A serine at the start of a helix, in the DSI motif typical of carrier domains, marks the binding site on the target, a bacterial carrier domain-containing protein.

Target sequence: MQNAETANSELFKDVVQLIVEAVNLRGVDASTLTPETSLREGGLELDSIDILEIVVTIEHRYGVKIANAEDGKKHFRNLGSIAEFVRQHRVQP

Starting design, a 93-residue minibinder: SEEDAERIVEALLPILFPILEREGPDAPDTDLVYLFTILKMKAAAKAAGVELTPEDEFEIAQEVIRRLKVERRELRRRRRRASGEGPEAAANQ

All structures and outcomes here are model predictions, and none has been checked by experiment.

Initially, the binder's helix 3 supplies most contacts. Its F58, A61, I65 and L68 lie along target H60, V56, L52 and I49, while its K69, R72 and R76 form salt bridges to target E53, D50 and D47. Each variant carries mutations in the binder and is compared with the reference, the best design so far.

## Variant 1: F58D and L68F

With F58D and L68F, the modelled interaction gets much weaker. In the reference, these helix 3 positions cover target V56 and H60, and target I49, respectively. The variant has no reliable pose, so a charge beside valine and a bulky ring beside isoleucine are only possible causes.

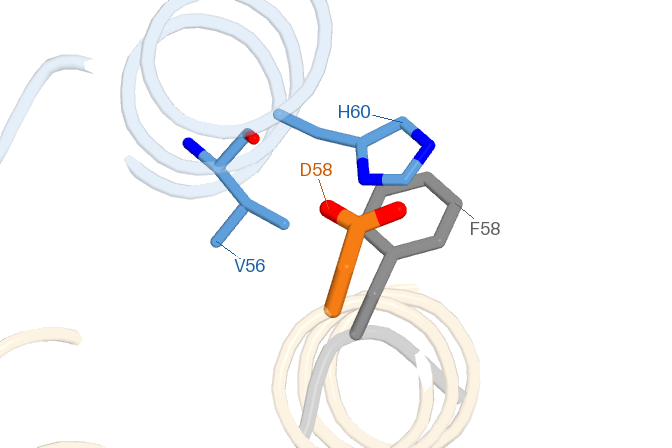
F58D overlaid on the earlier pose near target V56 and H60, with the old side chain gray, the new one orange and target residues blue. Each close-up shows one of several predicted models, with close polar atoms joined by dashes; a bond that most other predictions lack is treated as absent in the text.

## Variant 2: E6R and L32F

The calculation favors E6R with L32F. Position 6, in helix 1, has no lasting target contact either way. In helix 2, L32 also has none, but F32 nestles against target I51, G72, K73 and F76, where the glycine plausibly leaves room for a ring. The pose shifts, bringing binder Y34 onto target S48 and I49, and binder L35 onto target L52. This variant becomes the reference.

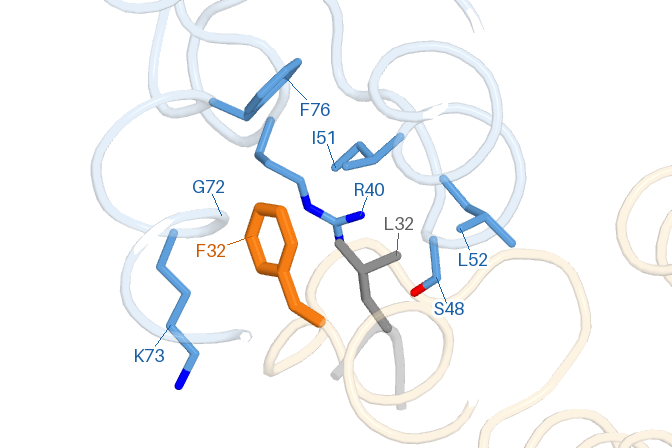
L32F with target I51, G72, K73 and F76.

## Variant 3: D29Y and L68F

D29Y with L68F is strongly disfavored by the calculation. Binder D29, in helix 2, only grazes target R40 and S48, whereas binder L68 rests on target I49. No dependable pose emerges. L68F has now appeared in both such cases, suggesting that a ring fits poorly there.

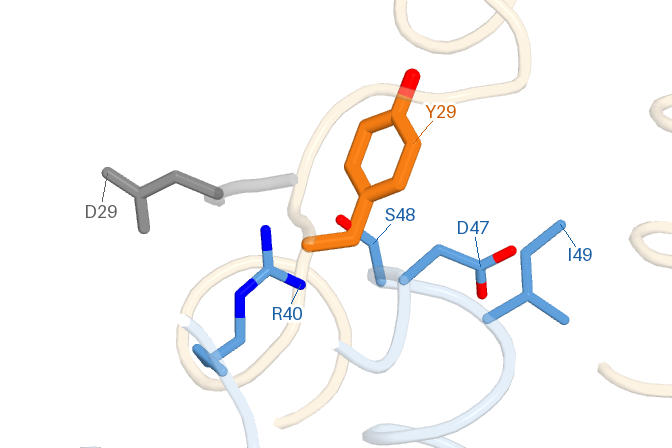
D29Y overlaid on the earlier pose, near target R40 and S48.

## Variant 4: P25R and F58D

P25R and F58D make the modelled interaction far weaker. Replacing the loop proline removes a light touch on target D47, and the arginine finds no partner. Binder D58 keeps target H60 but loses V56. The pose moves, and despite new polar contacts to target R40 and S48, binder F32 leaves target F76 and binder Y34 leaves target S48 and I49.

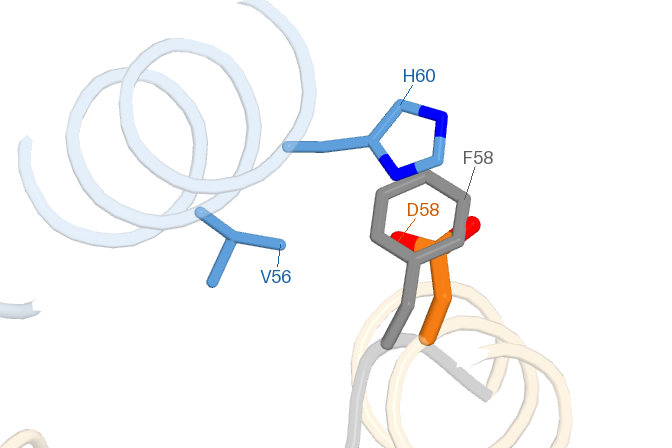
F58D beside target V56 and H60.

## Variant 5: T30Y and L35I

Combining T30Y and L35I in helix 2 weakens the modelled interaction. Binder Y30 lies against target S48, where threonine had only brushed target R40. Binder I35 trades target L52 and V55 for A69, and binder F32 loses target I51 and F76. Isoleucine's branching near the backbone may spoil the fit that leucine provides.

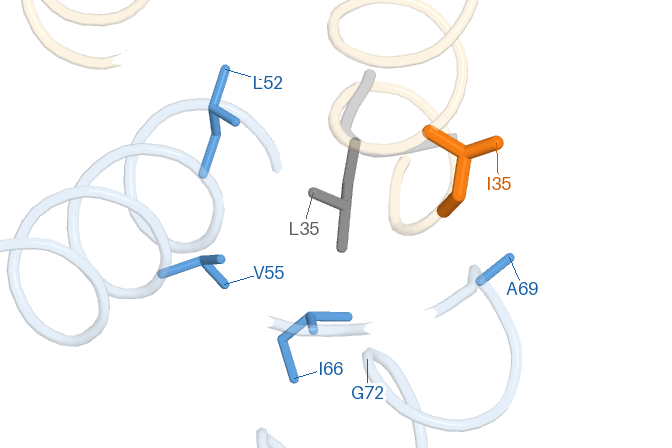
L35I with target L52, V55 and A69.

## Variant 6: D31N and A61R

The calculation disfavors D31N with A61R. Position 31, in helix 2, moves from the fringe of target K73 onto target S48 and I51. In helix 3, R61 retains alanine's contact with target V56 and adds a salt bridge to target E59, while binder E57 loses its bridge to target K65. These largely attractive changes do not explain the decline.

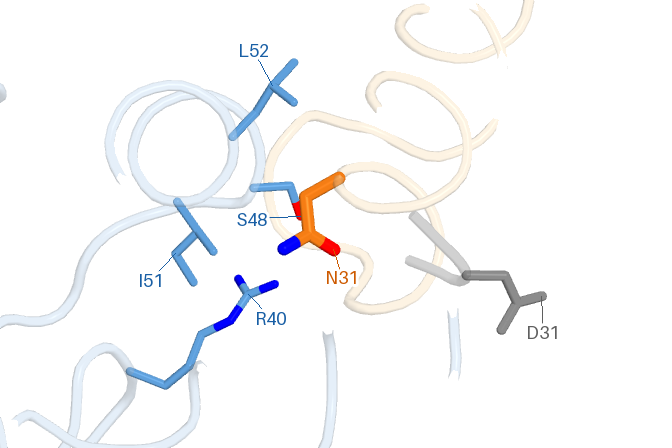
D31N near target S48 and I51, with the old binder overlaid on the new pose.

## Variant 7: F36H and F58M

After F36H and F58M, the modelled interaction is essentially unchanged. Binder H36, in helix 2, only skims target A69, which phenylalanine had covered, and binder M58 holds target H60 without V56. Neither phenylalanine appears essential, and the reference is kept.

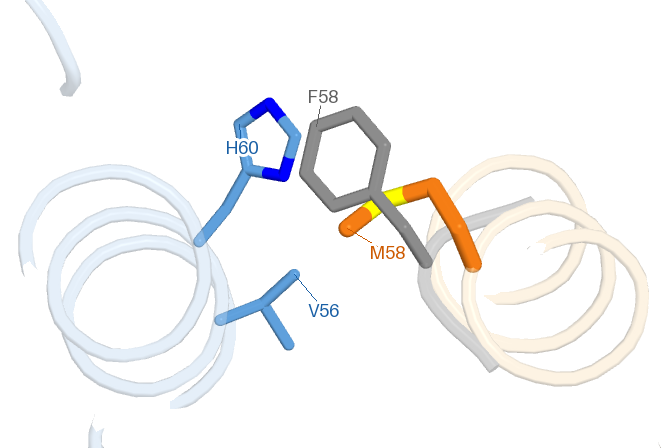
F58M beside target V56 and H60.

## Variant 8: L68S and R76P

A large drop in predicted strength follows L68S and R76P. Binder S68 still meets target I49, though with less nonpolar surface, and binder L20 loses that same residue. Binder P76 gives up the salt bridge to target D47 and may distort helix 3. New bridges to target R40 and K73 do not compensate.

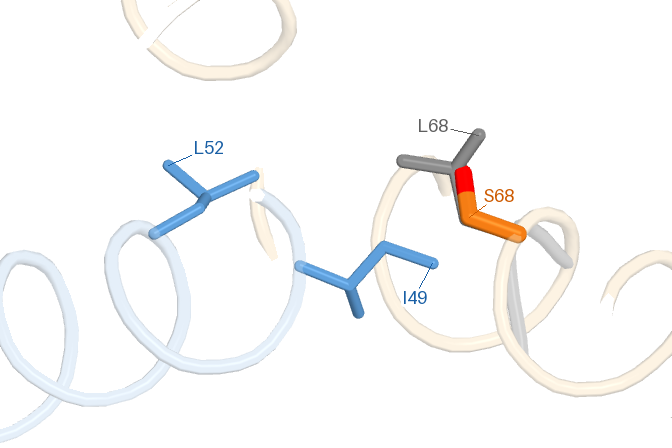
L68S with target I49 and L52.

## Variant 9: D29W and T30E

The calculation is indifferent to D29W with T30E. Tryptophan turns marginal contacts into packing against target R40, S48 and I51, while binder E30, like threonine, stays at the periphery near target R40. Position 29 can evidently hold a large ring, which strengthens the suspicion of L68F in variant 3. Neither mutation is retained.

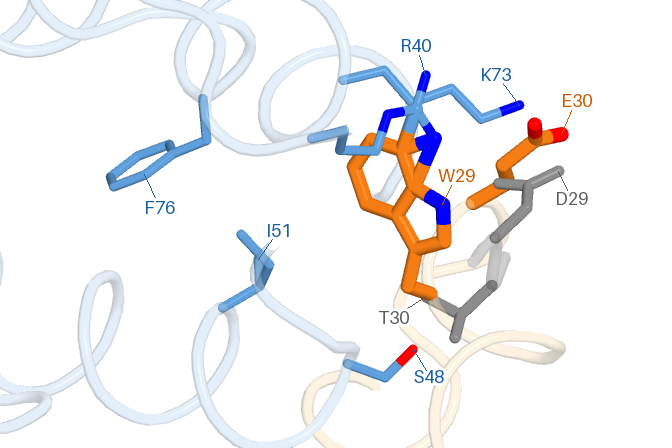
D29W and T30E near target R40, S48 and I51, with the old binder overlaid on the new pose.

## Variant 10: L20V and T30D

L20V and T30D leave the modelled interaction about where it was. The shorter valine in helix 1 scarcely reaches target I49, which leucine had covered. Binder D30 gains a backbone hydrogen bond to target S48, and binder D31 pairs with target R40. Gains and losses may cancel, and the reference stands.

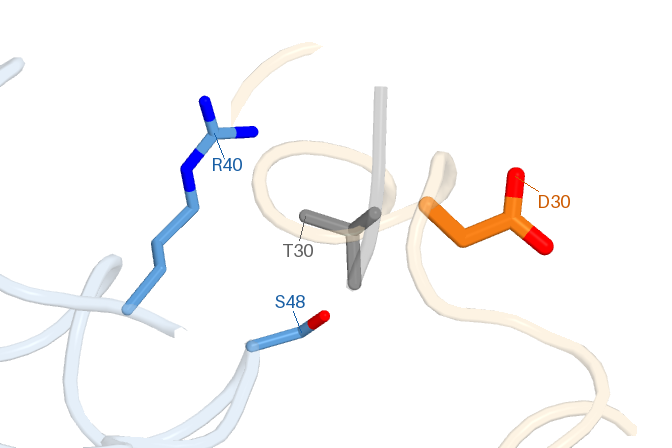
T30D with target R40 and S48.

## Variant 11: L20Q and T30I

The modelled interaction gets weaker with L20Q and T30I. Polar Q20 largely withdraws from target I49, and binder I30 settles on target S48. As with T30Y, binder F32 loses target I51 and F76, hinting that a bulky hydrophobic residue at position 30 displaces helix 2.

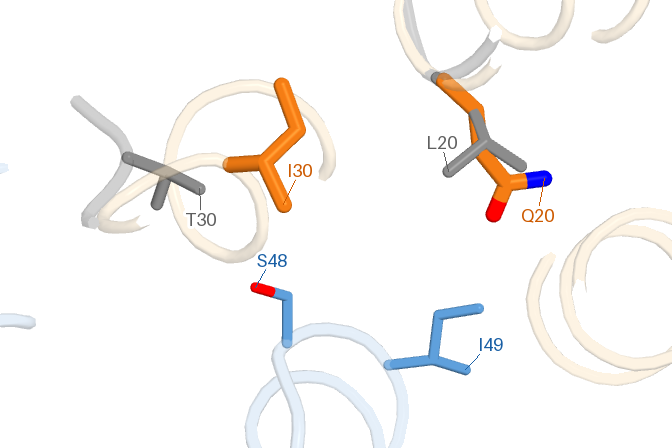
T30I and L20Q near target S48 and I49, with the old binder overlaid on the new pose.

## Variant 12: I65P and L68Y

I65P with L68Y is heavily disfavored by the calculation. In the reference, binder I65 spans target L52, E53 and V56, a helical turn from the contact between binder L68 and target I49. The variant's placement is uncertain. Proline probably disrupts helix 3, and tyrosine again puts a ring at position 68.

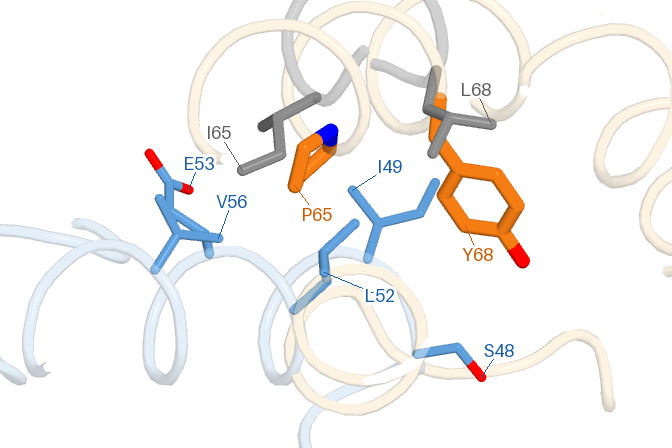
I65P and L68Y overlaid on the earlier pose, near target I49, L52, E53 and V56.

## Variant 13: Y34K and F58D

Y34K and F58D sharply weaken the modelled interaction. Lysine abandons the tyrosine's contacts with target S48 and I49, and binder D58 again reaches only target H60. Since M58 also loses target V56 without penalty, aspartate's charge near target E59 may matter more than that contact, although F58D is never tested alone.

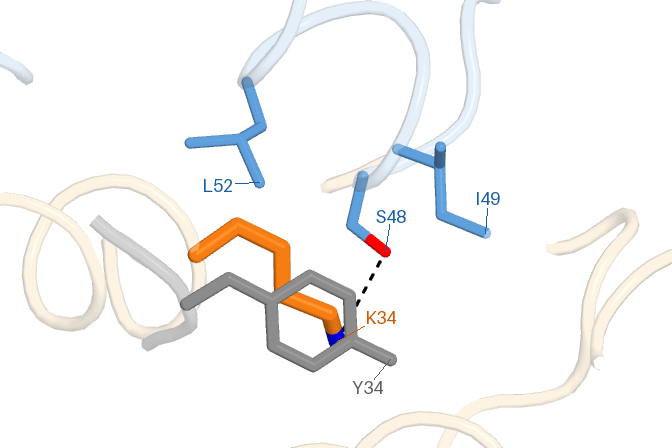
Y34K with target S48, I49 and L52.

## Variant 14: L39I and F58Q

Predicted strength holds steady with L39I and F58Q. In helix 2, position 39 goes from packing against target N68 to skimming the target's I66 to N68 loop. Binder Q58 lies against target H60 and hydrogen bonds to it, so an uncharged polar residue appears acceptable here. The reference remains in place.

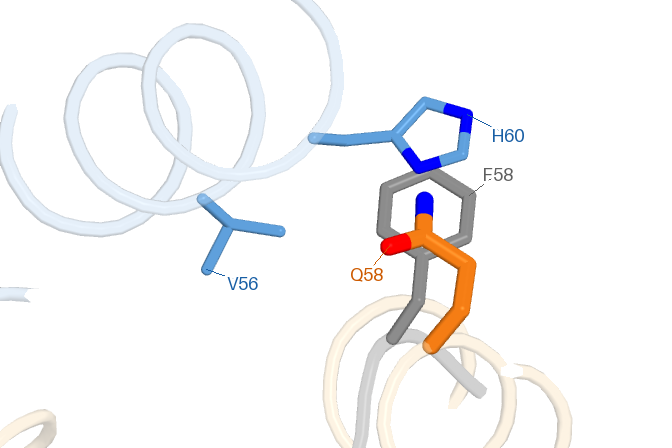
F58Q beside target V56 and H60.

## Variant 15: L68V and K69H

With L68V and K69H, the modelled interaction is far weaker. The mutations shorten the side chain facing target I49 and replace the lysine paired with target E53 by a mostly neutral histidine. No trustworthy pose results, so their separate effects are unknown.

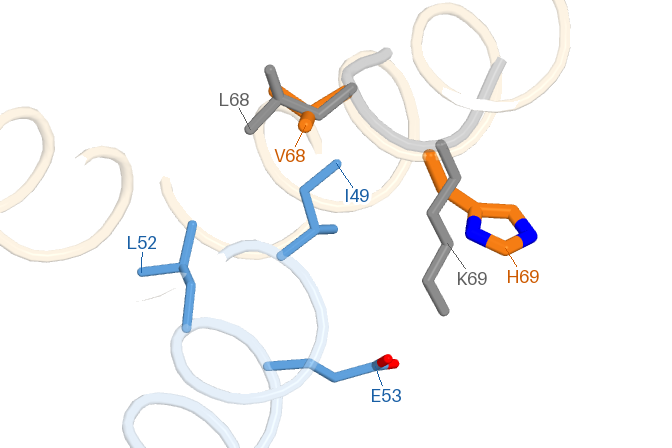
K69H and L68V overlaid on the earlier pose, near target I49 and E53.

## Variant 16: T30V and F32L

The calculation disfavors T30V with F32L. Binder V30 loses threonine's faint contact with target R40, and the restored leucine loses the ring's hold on target I51, G72, K73 and F76. Because E6R is still present, this points to F32 as the source of variant 2's gain, though T30V may also contribute to the decline.

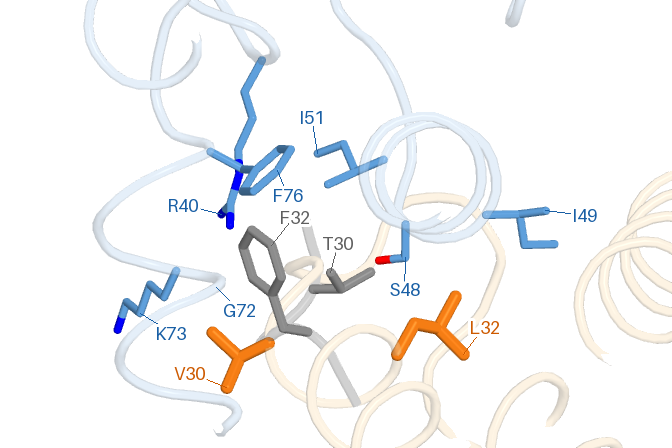
F32L and T30V with target R40, I51, G72, K73 and F76.

## Variant 17: P28S and L39K

With P28S and L39K, the modelled interaction gets stronger. Binder S28, early in helix 2, remains marginal near target R40, as proline was. Binder K39 exchanges leucine's contact with target N68 for a salt bridge to target E59, and the binder's P25 and D26 add backbone hydrogen bonds to target S48 and R40. Those bonds also appear in variant 14 without benefit, making the bridge a likelier contributor, though variant 6 shows that reaching E59 is no guarantee. Both mutations enter the reference.

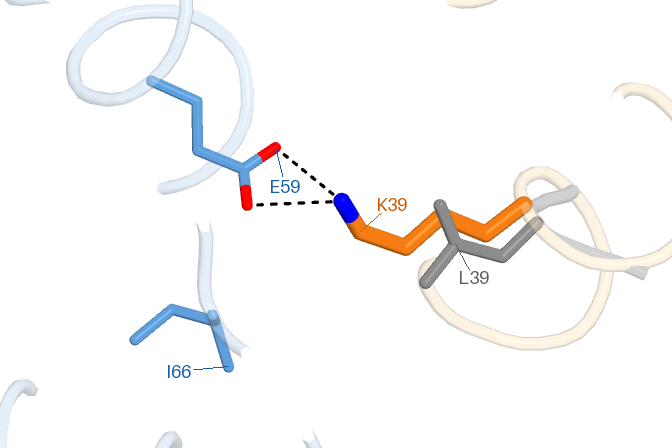
L39K near target E59 and I66, with the old binder overlaid on the new pose.

## Variant 18: D31A and Y34F

D31A with Y34F is favored by the calculation. In the updated reference, binder D31 pairs with target R40, hydrogen bonds to target S48 and contacts target I51. Alanine keeps only packing against the last two. Binder F34 retains tyrosine's contact with target L52 but leaves target S48, which gains a hydrogen bond from binder E23. Removing polar groups may lower the cost of burying helix 2. Both mutations are carried forward.

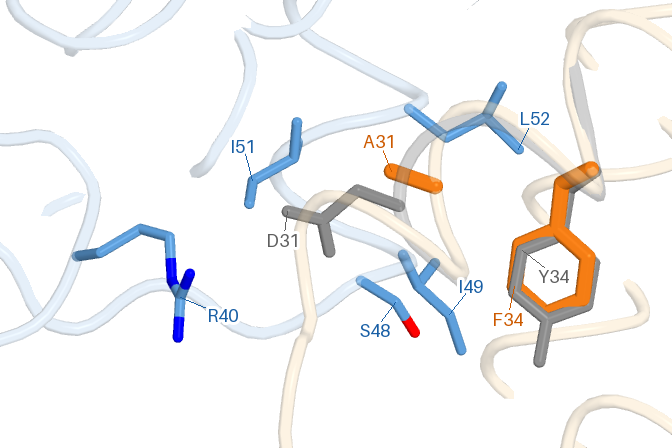
D31A and Y34F with target R40, S48, I51 and L52.

## The resulting design

Variant 18 is the best design overall, carrying E6R, P28S, D31A, L32F, Y34F and L39K. It has a confidently modelled interface and a much stronger predicted interaction than the starting design.

Final sequence: SEEDARRIVEALLPILFPILEREGPDASDTAFVFLFTIKKMKAAAKAAGVELTPEDEFEIAQEVIRRLKVERRELRRRRRRASGEGPEAAANQ

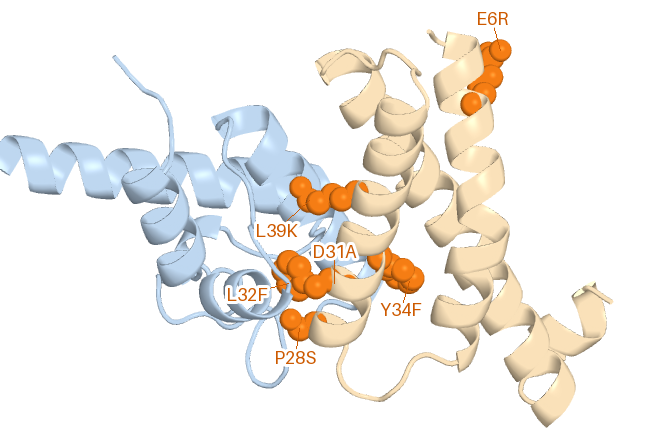
The final complex, with the target pale blue, the binder pale orange and side chains that differ from the start as orange spheres.

## What the target wants

The predictions favor two binder helices covering the target's nonpolar I49, I51, L52, V55 and V56, with charge pairs around them. Because mutations come in pairs, individual preferences remain inferences.

On binder helix 2, they favor a phenylalanine at position 32 against target G72, K73 and F76, a small nonpolar residue at 31, and F34 and L35 over target L52. A lysine at 39 complements target E59. On binder helix 3, they favor keeping I65 and L68 against target L52, V56 and I49, with K69, R72 and R76 facing the acidic target residues E53, D50 and D47. Binder positions 29 and 36 appear more permissive, and 58 accepts uncharged replacements.

The calculation disfavors variants with aspartate at binder position 58, lysine at 34, hydrophobic replacements at 30, proline in helix 3, or any of the tested substitutes for L68.